# Designing a minibinder against a Legionella acetyltransferase

The target was a GNAT family acetyltransferase from Legionella.

Target sequence: MNLFLETKNLIITAPELADFNNLYALQTDADVMKYIGQGIRTETEIMAGLEKAMAHYKKYGFSLGCVFEKESTQFVGRAGLIYVAYNDSQPDIEVAYALHKTAWNKGYGLELAKTLITWGFQNIAIEKLVADVHPKNERSRRVLEKAGMNYVGMGTYENKEVAWYSISRKMI

Starting binder: MSERQRELLEEGVDLREEIERRERDGEDPSEVIAELEVVHAEIQEELGQSFSFESLMVLLAKGVENGILKPRRR

Predicted structure:
């Protein structure tokens, strides 16, 4: 049982098999998943994604993990850093987060993004970090901008059009 | 998880439960909190990670909820 990262109000735990029930609750919520990938996930897709996250953490020491609120000890989302689409044959590492609706509007998206960017540049030998976001997800686009990331164009992620954002080490 | 790591974490669970019991019953938890702070330091050393007392409480709660950690006392 390992902590990946601590922020002011949150922790991100290292991914483990016991996370399945929390991820199921998050990734079957249509409001949460509205702008994420292909939408709500099946049990098989959730387990496959969890296994990828666990392997990524074992190999690199960072990944997507469950997010907990310190004050309430409650599960509130998922966040972290991964090679884009778990594809380590390309150089880009993305910042990602998804919050349960009970944790929206508390500034947690920005808190996670800023802390992950800082941690990434301090702990990974990389010159930039990226993020992809559904073009219509205005809330998340604003969060990325406030975290210091810049819009760099439209692109494709898993056969879907996404807005790409990046931040360079020199801006930190 | 090593046997030593499990022992420390489950000691933490027992202390966390006693803190909660004292708070529920209107008793002063201060001595148990101080004891858990000592265990907190031991857990950080054994895991090779530094994290806040609040984060320890989350990790202990998560471990019990997920069935990974069990109270040592029945």
């Amino acid at each position: 049982m390992n902590l990946f990262l601590e922020t002011k109000n949150l922790i991100i735990t290292a991914p483990e098999l016991a996370d399945f029930n929390n991820l199921y609750a998050l990734q079957t919520d249509a409001d949460v998943m509205k702008y994420i990938g292909q939408g709500i996930r099946t049990e098989t897709e959730i387990m496959a994604g969890l296994e990828k996250a666990m392997a990524h953490y074992k190999k690199y020491g960072f990944s997507l993990g469950c997010v907990f609120e310190k004050e309430s000890t409650q599960f509130v989302g998922r966040a972290g850093l991964i090679y884009v689409a778990y594809n380590d044959s390309q150089p880009d590492i993305e910042v990602a987060y998804a919050l349960h609706k009970t944790a929206w509007n508390k500034g947690y998206g920005l808190e996670l993004a800023k802390t992950l960017i800082t941690w990434g540049f301090q702990n990974i030998a990389i010159e930039k970090l990226v993020a992809d976001v559904h073009p219509k997800n205005e809330r998340s686009r604003r969060v990325l901008e406030k975290a210091g990331m810049n819009y760099v164009g439209m692109g494709t992620y898993e056969n879907k059009e996404v807005a790409w954002y990046s931040i360079s080490r020199k801006m930190i | 998880m090593s046997e030593r790591q499990r022992e420390l974490l489950e000691e933490g669970v027992d202390l966390r439960e006693e803190i909660e019991r004292r708070e529920r019953d209107g008793e002063d938890p201060s001595e148990v909190i101080a004891e858990l702070e000592v265990v907190h330091a031991e857990i950080q050393e054994e895991l090779g990670q530094s994290f806040s007392f609040e984060s320890l409480m989350v990790l202990l709660a998560k471990g019990v909820e997920n069935g990974i950690l069990k109270p040592r006392r029945r």

All structures and outcomes described here were predicted by a model, and none was measured experimentally.

## Helix 3 and the hydrophobic patch

The first design changed leucine 59 to glutamate in the binder's helix 3, and predicted affinity decreased sharply. Leu59 had rested against target Met1, Leu3 and Ile11, whereas the variant could not be placed reliably on the target. Burying a charge among these nonpolar side chains was probably costly. The starting sequence remained the working design.

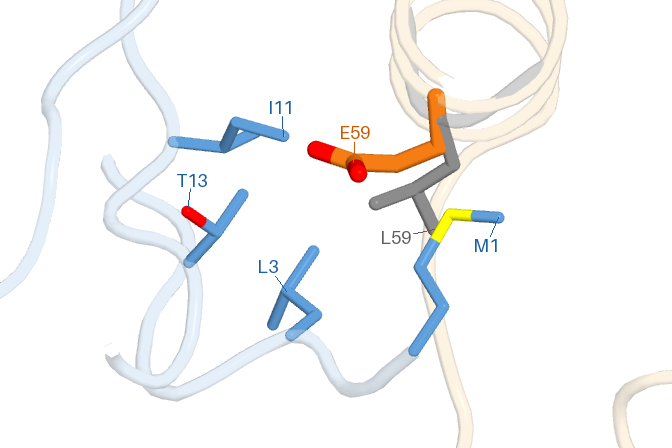
Leucine 59 to glutamate, overlaid on the earlier pose, with the old side chain gray, the new one orange, and target Met1, Leu3, Ile11 and Thr13 blue. The close-ups each come from a single predicted structure, whose polar contacts are dashed; the text counts only contacts that most of the models share.

Changing the same leucine 59 to isoleucine was predicted to destabilize the complex. Ile59 still reached target Met1 but lost Leu3 and Ile11. Isoleucine is also hydrophobic but branches closer to the backbone, which suggested that shape mattered as well. Leucine was retained.

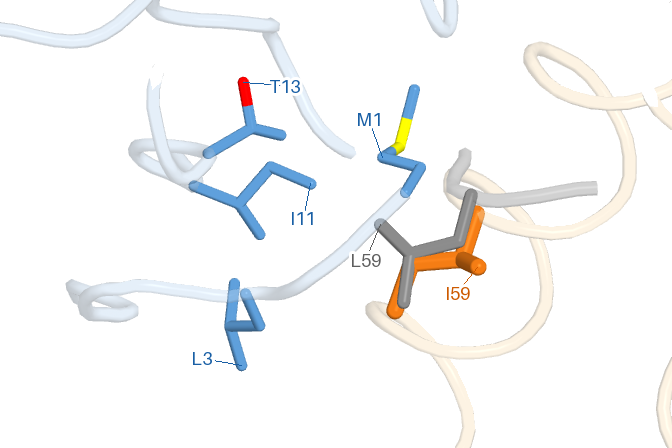
Leucine 59 to isoleucine, beside target Met1, Leu3, Ile11 and Thr13.

Further along helix 3, alanine 61 to serine was predicted to be neutral. Both small side chains only grazed target Thr73, and the added hydroxyl apparently found no useful partner. The working design kept alanine.

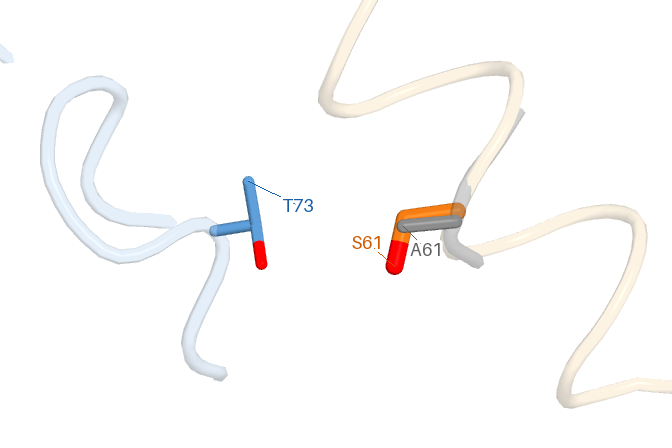
Alanine 61 to serine, beside target Thr73.

The next design combined leucine 47 to serine in helix 2 with valine 58 to methionine and lysine 62 to arginine in helix 3. By the model, it was far less likely to bind, and it was discarded. Binder Leu47 had only brushed target Met1, but Val58 had nestled among target Ile11, Phe68, Lys70 and Thr73. Binder Lys62 had lain across target Thr13 and Phe68 while forming salt bridges with Glu16 and Asp19. No dependable arrangement emerged for the variant. Larger side chains may have crowded these sites, although no single replacement could be blamed.

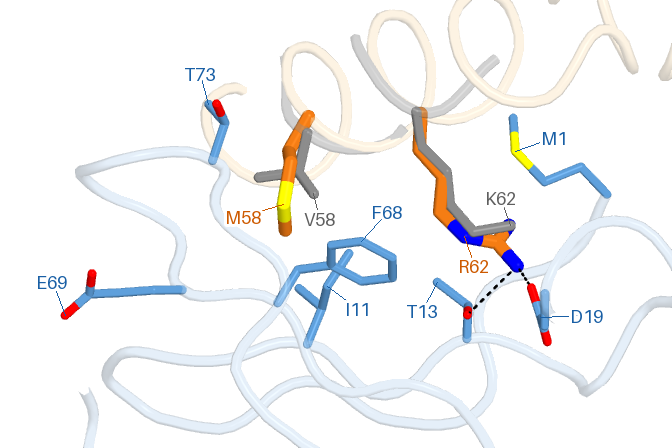
Valine 58 to methionine and lysine 62 to arginine, with target residues including Ile11, Thr13, Asp19 and Phe68.

## The serines facing target Glu6

Serine 55 to glutamine, in helix 3, was predicted to be strongly deleterious. The serine had formed a hydrogen bond with target Glu6, and with glutamine the binder's placement became uncertain. Since glutamine can also donate hydrogen bonds, its greater size was the likelier problem. The working design was unchanged.

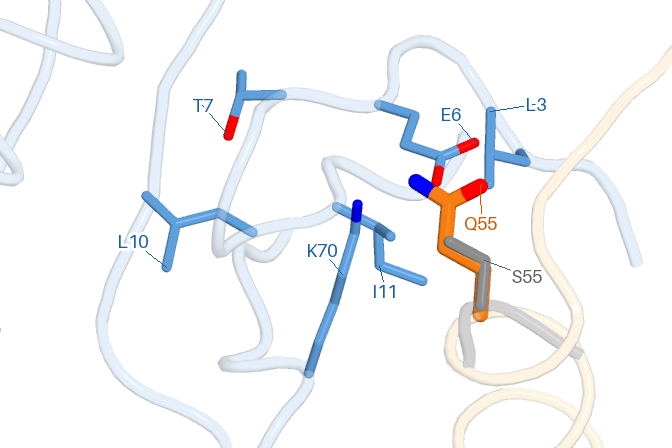
Serine 55 to glutamine, overlaid on the earlier pose near target Leu3, Glu6, Ile11 and Lys70.

Leucine 9 to tyrosine in helix 1, serine 52 to asparagine in the loop before helix 3, and leucine 59 to isoleucine together lowered predicted affinity greatly. Binder Leu9 had made no lasting contact, while Ser52 had hydrogen-bonded to target Glu6 through both backbone and side chain. The variant had no well-defined binding mode and was dropped. Isoleucine alone had been less damaging, so one or both of the other replacements probably added to the loss.

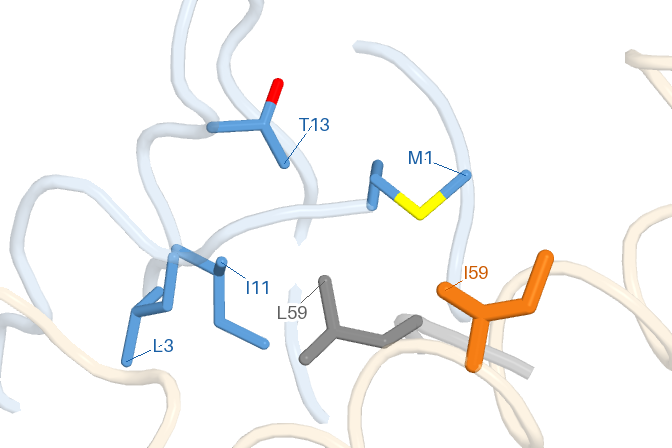
Leucine 59 to isoleucine within the combined design, with target Met1, Leu3, Ile11 and Thr13.

Changing serine 55 to lysine was predicted to destabilize the complex severely, and it was not adopted. Lysine might in principle have replaced the hydrogen bond to target Glu6 with a salt bridge, yet the model found no convincing complex. As with glutamine, there seemed to be too little room for a long side chain.

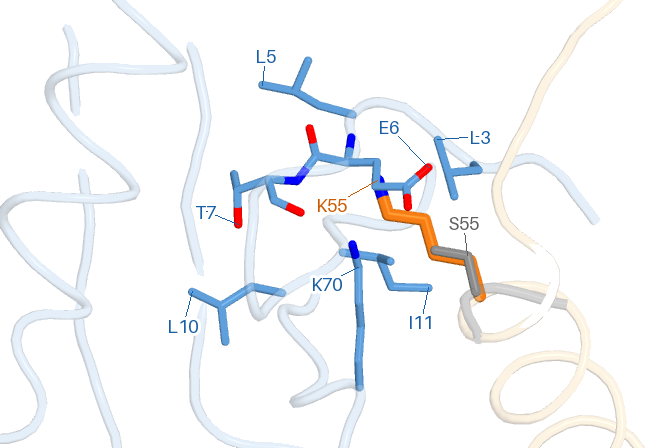
Serine 55 to lysine, overlaid on the earlier pose near target Leu3, Glu6, Ile11 and Lys70.

## The edge at target Thr73

With glutamate 65 changed to arginine in helix 3, predicted affinity increased. Glu65 had lacked a steady partner, whereas Arg65 lay against target Thr73 and hydrogen-bonded to both its backbone and its side chain. Arginine's long reach and hydrogen-donating guanidinium group probably suited the oxygen atoms of this target loop. This variant became the working design.

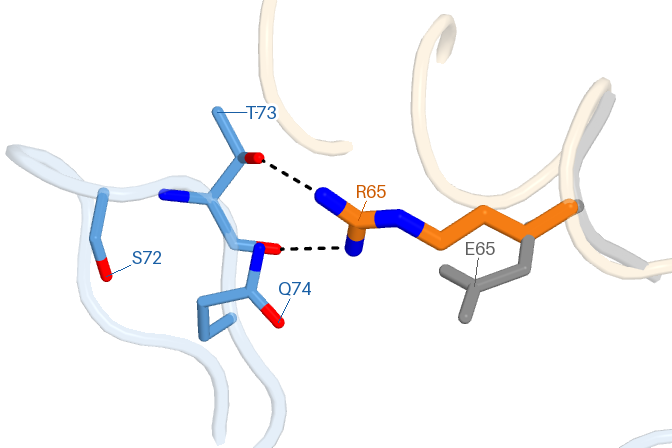
Glutamate 65 to arginine, beside target Ser72, Thr73 and Gln74.

Alanine 61 to proline made the binder much less likely to bind, by the model. In the working design, Ala61 now sat against target Thr73, but the proline variant could not be positioned with confidence. Proline lacks the backbone amide hydrogen that a helix needs. Because serine had been tolerated here, distortion of helix 3 was a plausible cause, and alanine stayed.

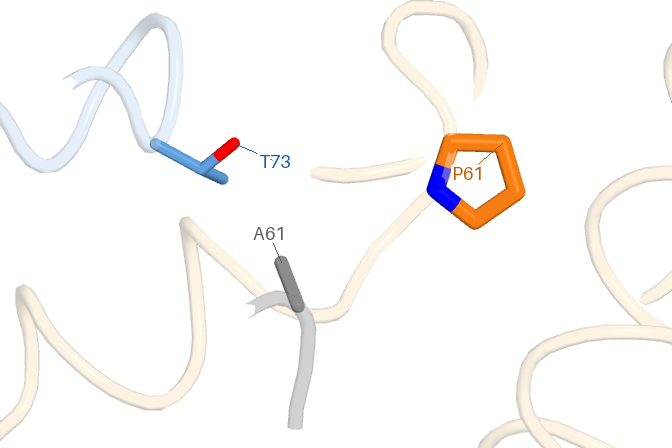
Alanine 61 to proline, overlaid on the earlier pose beside target Thr73.

Another design changed lysine 62 to aspartate, glycine 63 to tryptophan and arginine 65 to phenylalanine, all in helix 3. It was predicted to be highly deleterious and was set aside. Its placement was unreliable, so the causes could only be inferred. Binder Asp62 would have faced target Glu16 and Asp19, the lysine's former partners, with a repelling charge. Tryptophan added bulk where glycine had just skimmed target Met1, and phenylalanine could not reproduce the arginine's hydrogen bonds to target Thr73. These effects could not be separated.

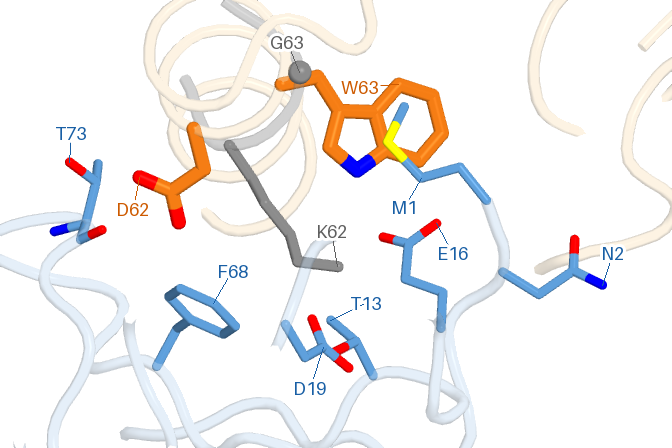
Lysine 62 to aspartate and glycine 63 to tryptophan, overlaid on the earlier pose near target Met1, Glu16, Asp19 and Phe68.

## The flanking helices and the start of helix 3

In helix 2, leucine 47 to phenylalanine left predicted affinity essentially unchanged. Leu47 had made only glancing contact with target Met1 and Asn2, and Phe47 made none that persisted. Little appeared to be gained or lost, and the working design stood.

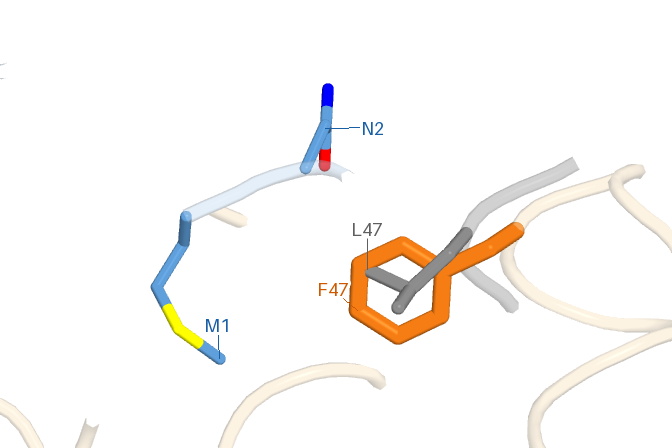
Leucine 47 to phenylalanine, near target Met1 and Asn2.

Serine 52 to aspartate, glutamate 54 to arginine and serine 55 to arginine were jointly predicted to destabilize the complex greatly. The binder's serines had hydrogen-bonded to target Glu6, and its Glu54 had leaned on target Lys70. The variant gave no trustworthy pose and was not kept. Binder Asp52 might have repelled target Glu6, binder Arg54 might have repelled target Lys70, and position 55 again carried a long side chain. Any of these could have contributed.

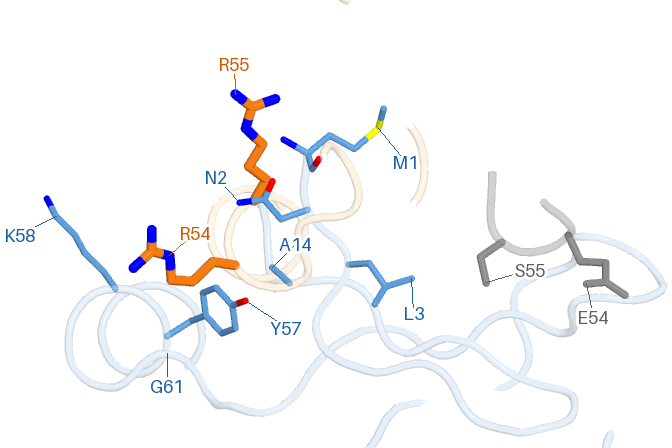
Serine 55 to arginine and glutamate 54 to arginine, overlaid on the earlier pose, with target residues including Met1, Asn2, Leu3 and Tyr57.

Glutamate 23 to lysine, in helix 1, was predicted to be neutral. Neither residue engaged the target consistently, which probably explained why reversing the charge mattered so little. The working design stayed as it was.

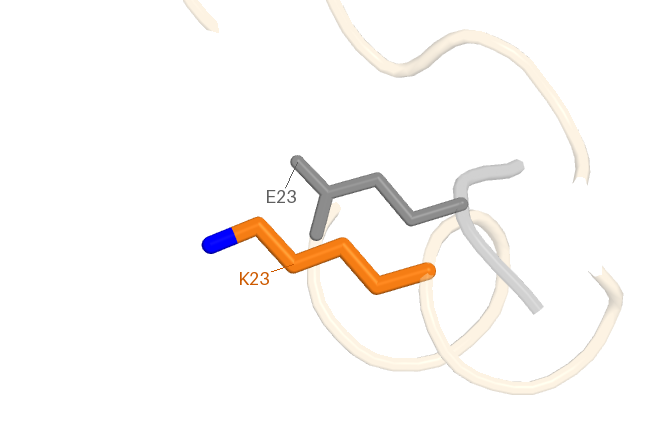
Glutamate 23 to lysine, with no target residue near enough to be drawn.

A design changing glutamate 37 to arginine in helix 2 was, by the model, about as likely to bind as the working design. This position also lay away from the target both before and after, and the replacement was not carried forward.

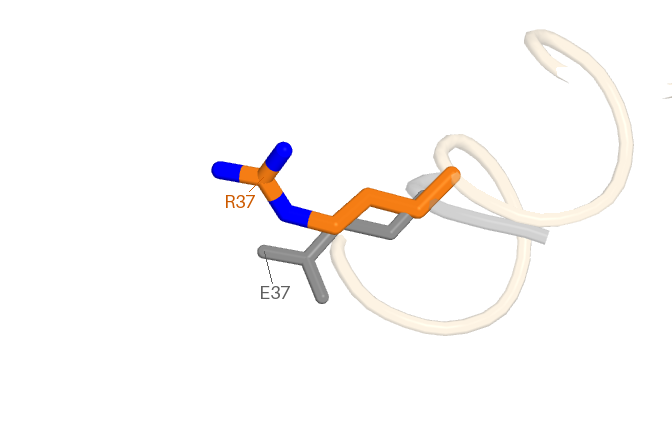
Glutamate 37 to arginine, with no target residue close enough to appear.

## Along the target's N-terminal segment

Glutamate 23 to lysine, leucine 47 to phenylalanine and serine 55 to alanine were together predicted to stabilize the complex. Binder Lys23 remained out of contact, but Phe47 now settled against target Met1, as did the binder's loop residue Phe51. Binder Ala55 gave up the serine's hydrogen bond and only lightly touched target Glu6 and Ile11. Binder Arg65 lost its close packing with target Thr73 but kept its hydrogen bonds.

The replacements at 23 and 47 had each appeared neutral alone, which pointed to alanine or to the combination, since alanine was never tested by itself. At position 55, small size seemed to matter more than the hydrogen bond. All three replacements entered the working design.

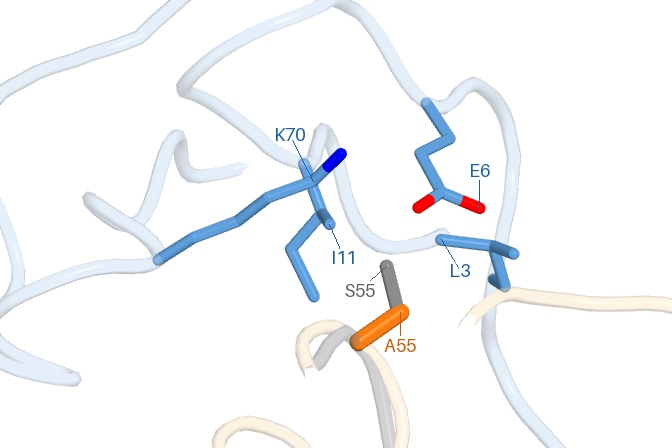
Serine 55 to alanine, with target Leu3, Glu6, Ile11 and Lys70.

Glycine 63 to aspartate, in helix 3, was predicted to be beneficial and joined the working design. Gly63 had by then no stable target contact, and Asp63 lay near the similarly charged target Glu16, so its own contacts did not explain the gain. Neighbouring binder Lys62 acquired a hydrogen bond to target Asn2 and lost its salt bridge to target Asp19, suggesting a possible indirect effect.

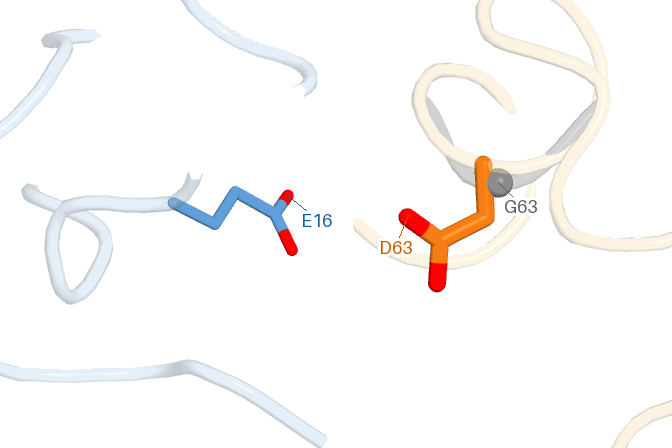
Glycine 63 to aspartate, beside target Glu16.

When leucine 9 to lysine, glutamine 49 to asparagine and aspartate 63 to glutamate were combined, predicted affinity fell steeply. The binder shifted on the target. Its Leu9 had come to rest on target Met1, whereas Lys9 met target Gln122 instead. In the binder's loop, the shorter Asn49 lost the hydrogen bond that Gln49 had made to the backbone of target Leu3. Binder Glu63 stayed near target Glu16, while Lys62 regained target Asp19 and released Asn2. A looser hold on the target's N terminus was a plausible cause, though no replacement was isolated, and none was kept.

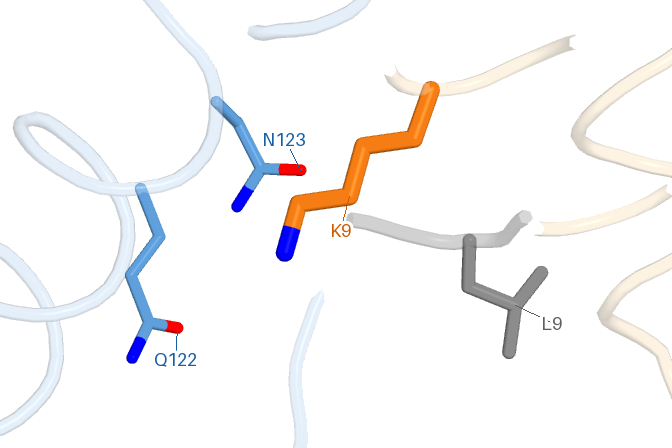
Leucine 9 to lysine, with the old binder overlaid on the new pose near target Gln122 and Asn123.

## The complete interface

The best design carried glutamate 23 to lysine, leucine 47 to phenylalanine, serine 55 to alanine, glycine 63 to aspartate and glutamate 65 to arginine. Its interface was modelled with confidence, and it was predicted to be far more likely to bind than the starting design.

Final binder: MSERQRELLEEGVDLREEIERRKRDGEDPSEVIAELEVVHAEIQEEFGQSFSFEALMVLLAKDVRNGILKPRRR

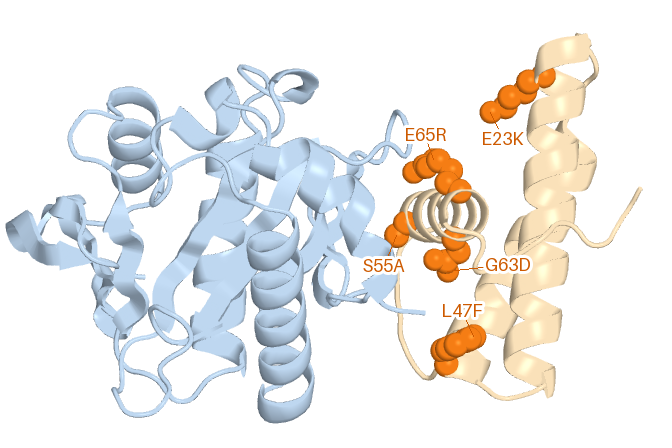
The final complex, with the target pale blue, the binder pale orange, and side chains that differ from the start as orange spheres.

The predictions favored a hydrophobic centre on helix 3, with binder Val58 against target Ile11 and Phe68, and leucine rather than isoleucine or glutamate at 59. The binder's nonpolar Leu9, Phe47 and Phe51 gathered around target Met1. Polar contacts bordered this centre: binder Gln49 bonded to the backbone of target Leu3, Ser52 to target Glu6, and Lys62 to target Asn2 and Glu16. Positions 9, 49, 52, 58 and 62 were changed only in combinations, so their individual requirements remained uncertain. Single replacements supported arginine at 65, which reached target Thr73, and aspartate at 63, whose benefit was less easily explained.

The model also favored small side chains at binder positions 55 and 61, and tolerated charge reversal at the remote positions 23 and 37. The clearest features to avoid were a negative charge in the hydrophobic patch, a long side chain at 55, and proline within helix 3.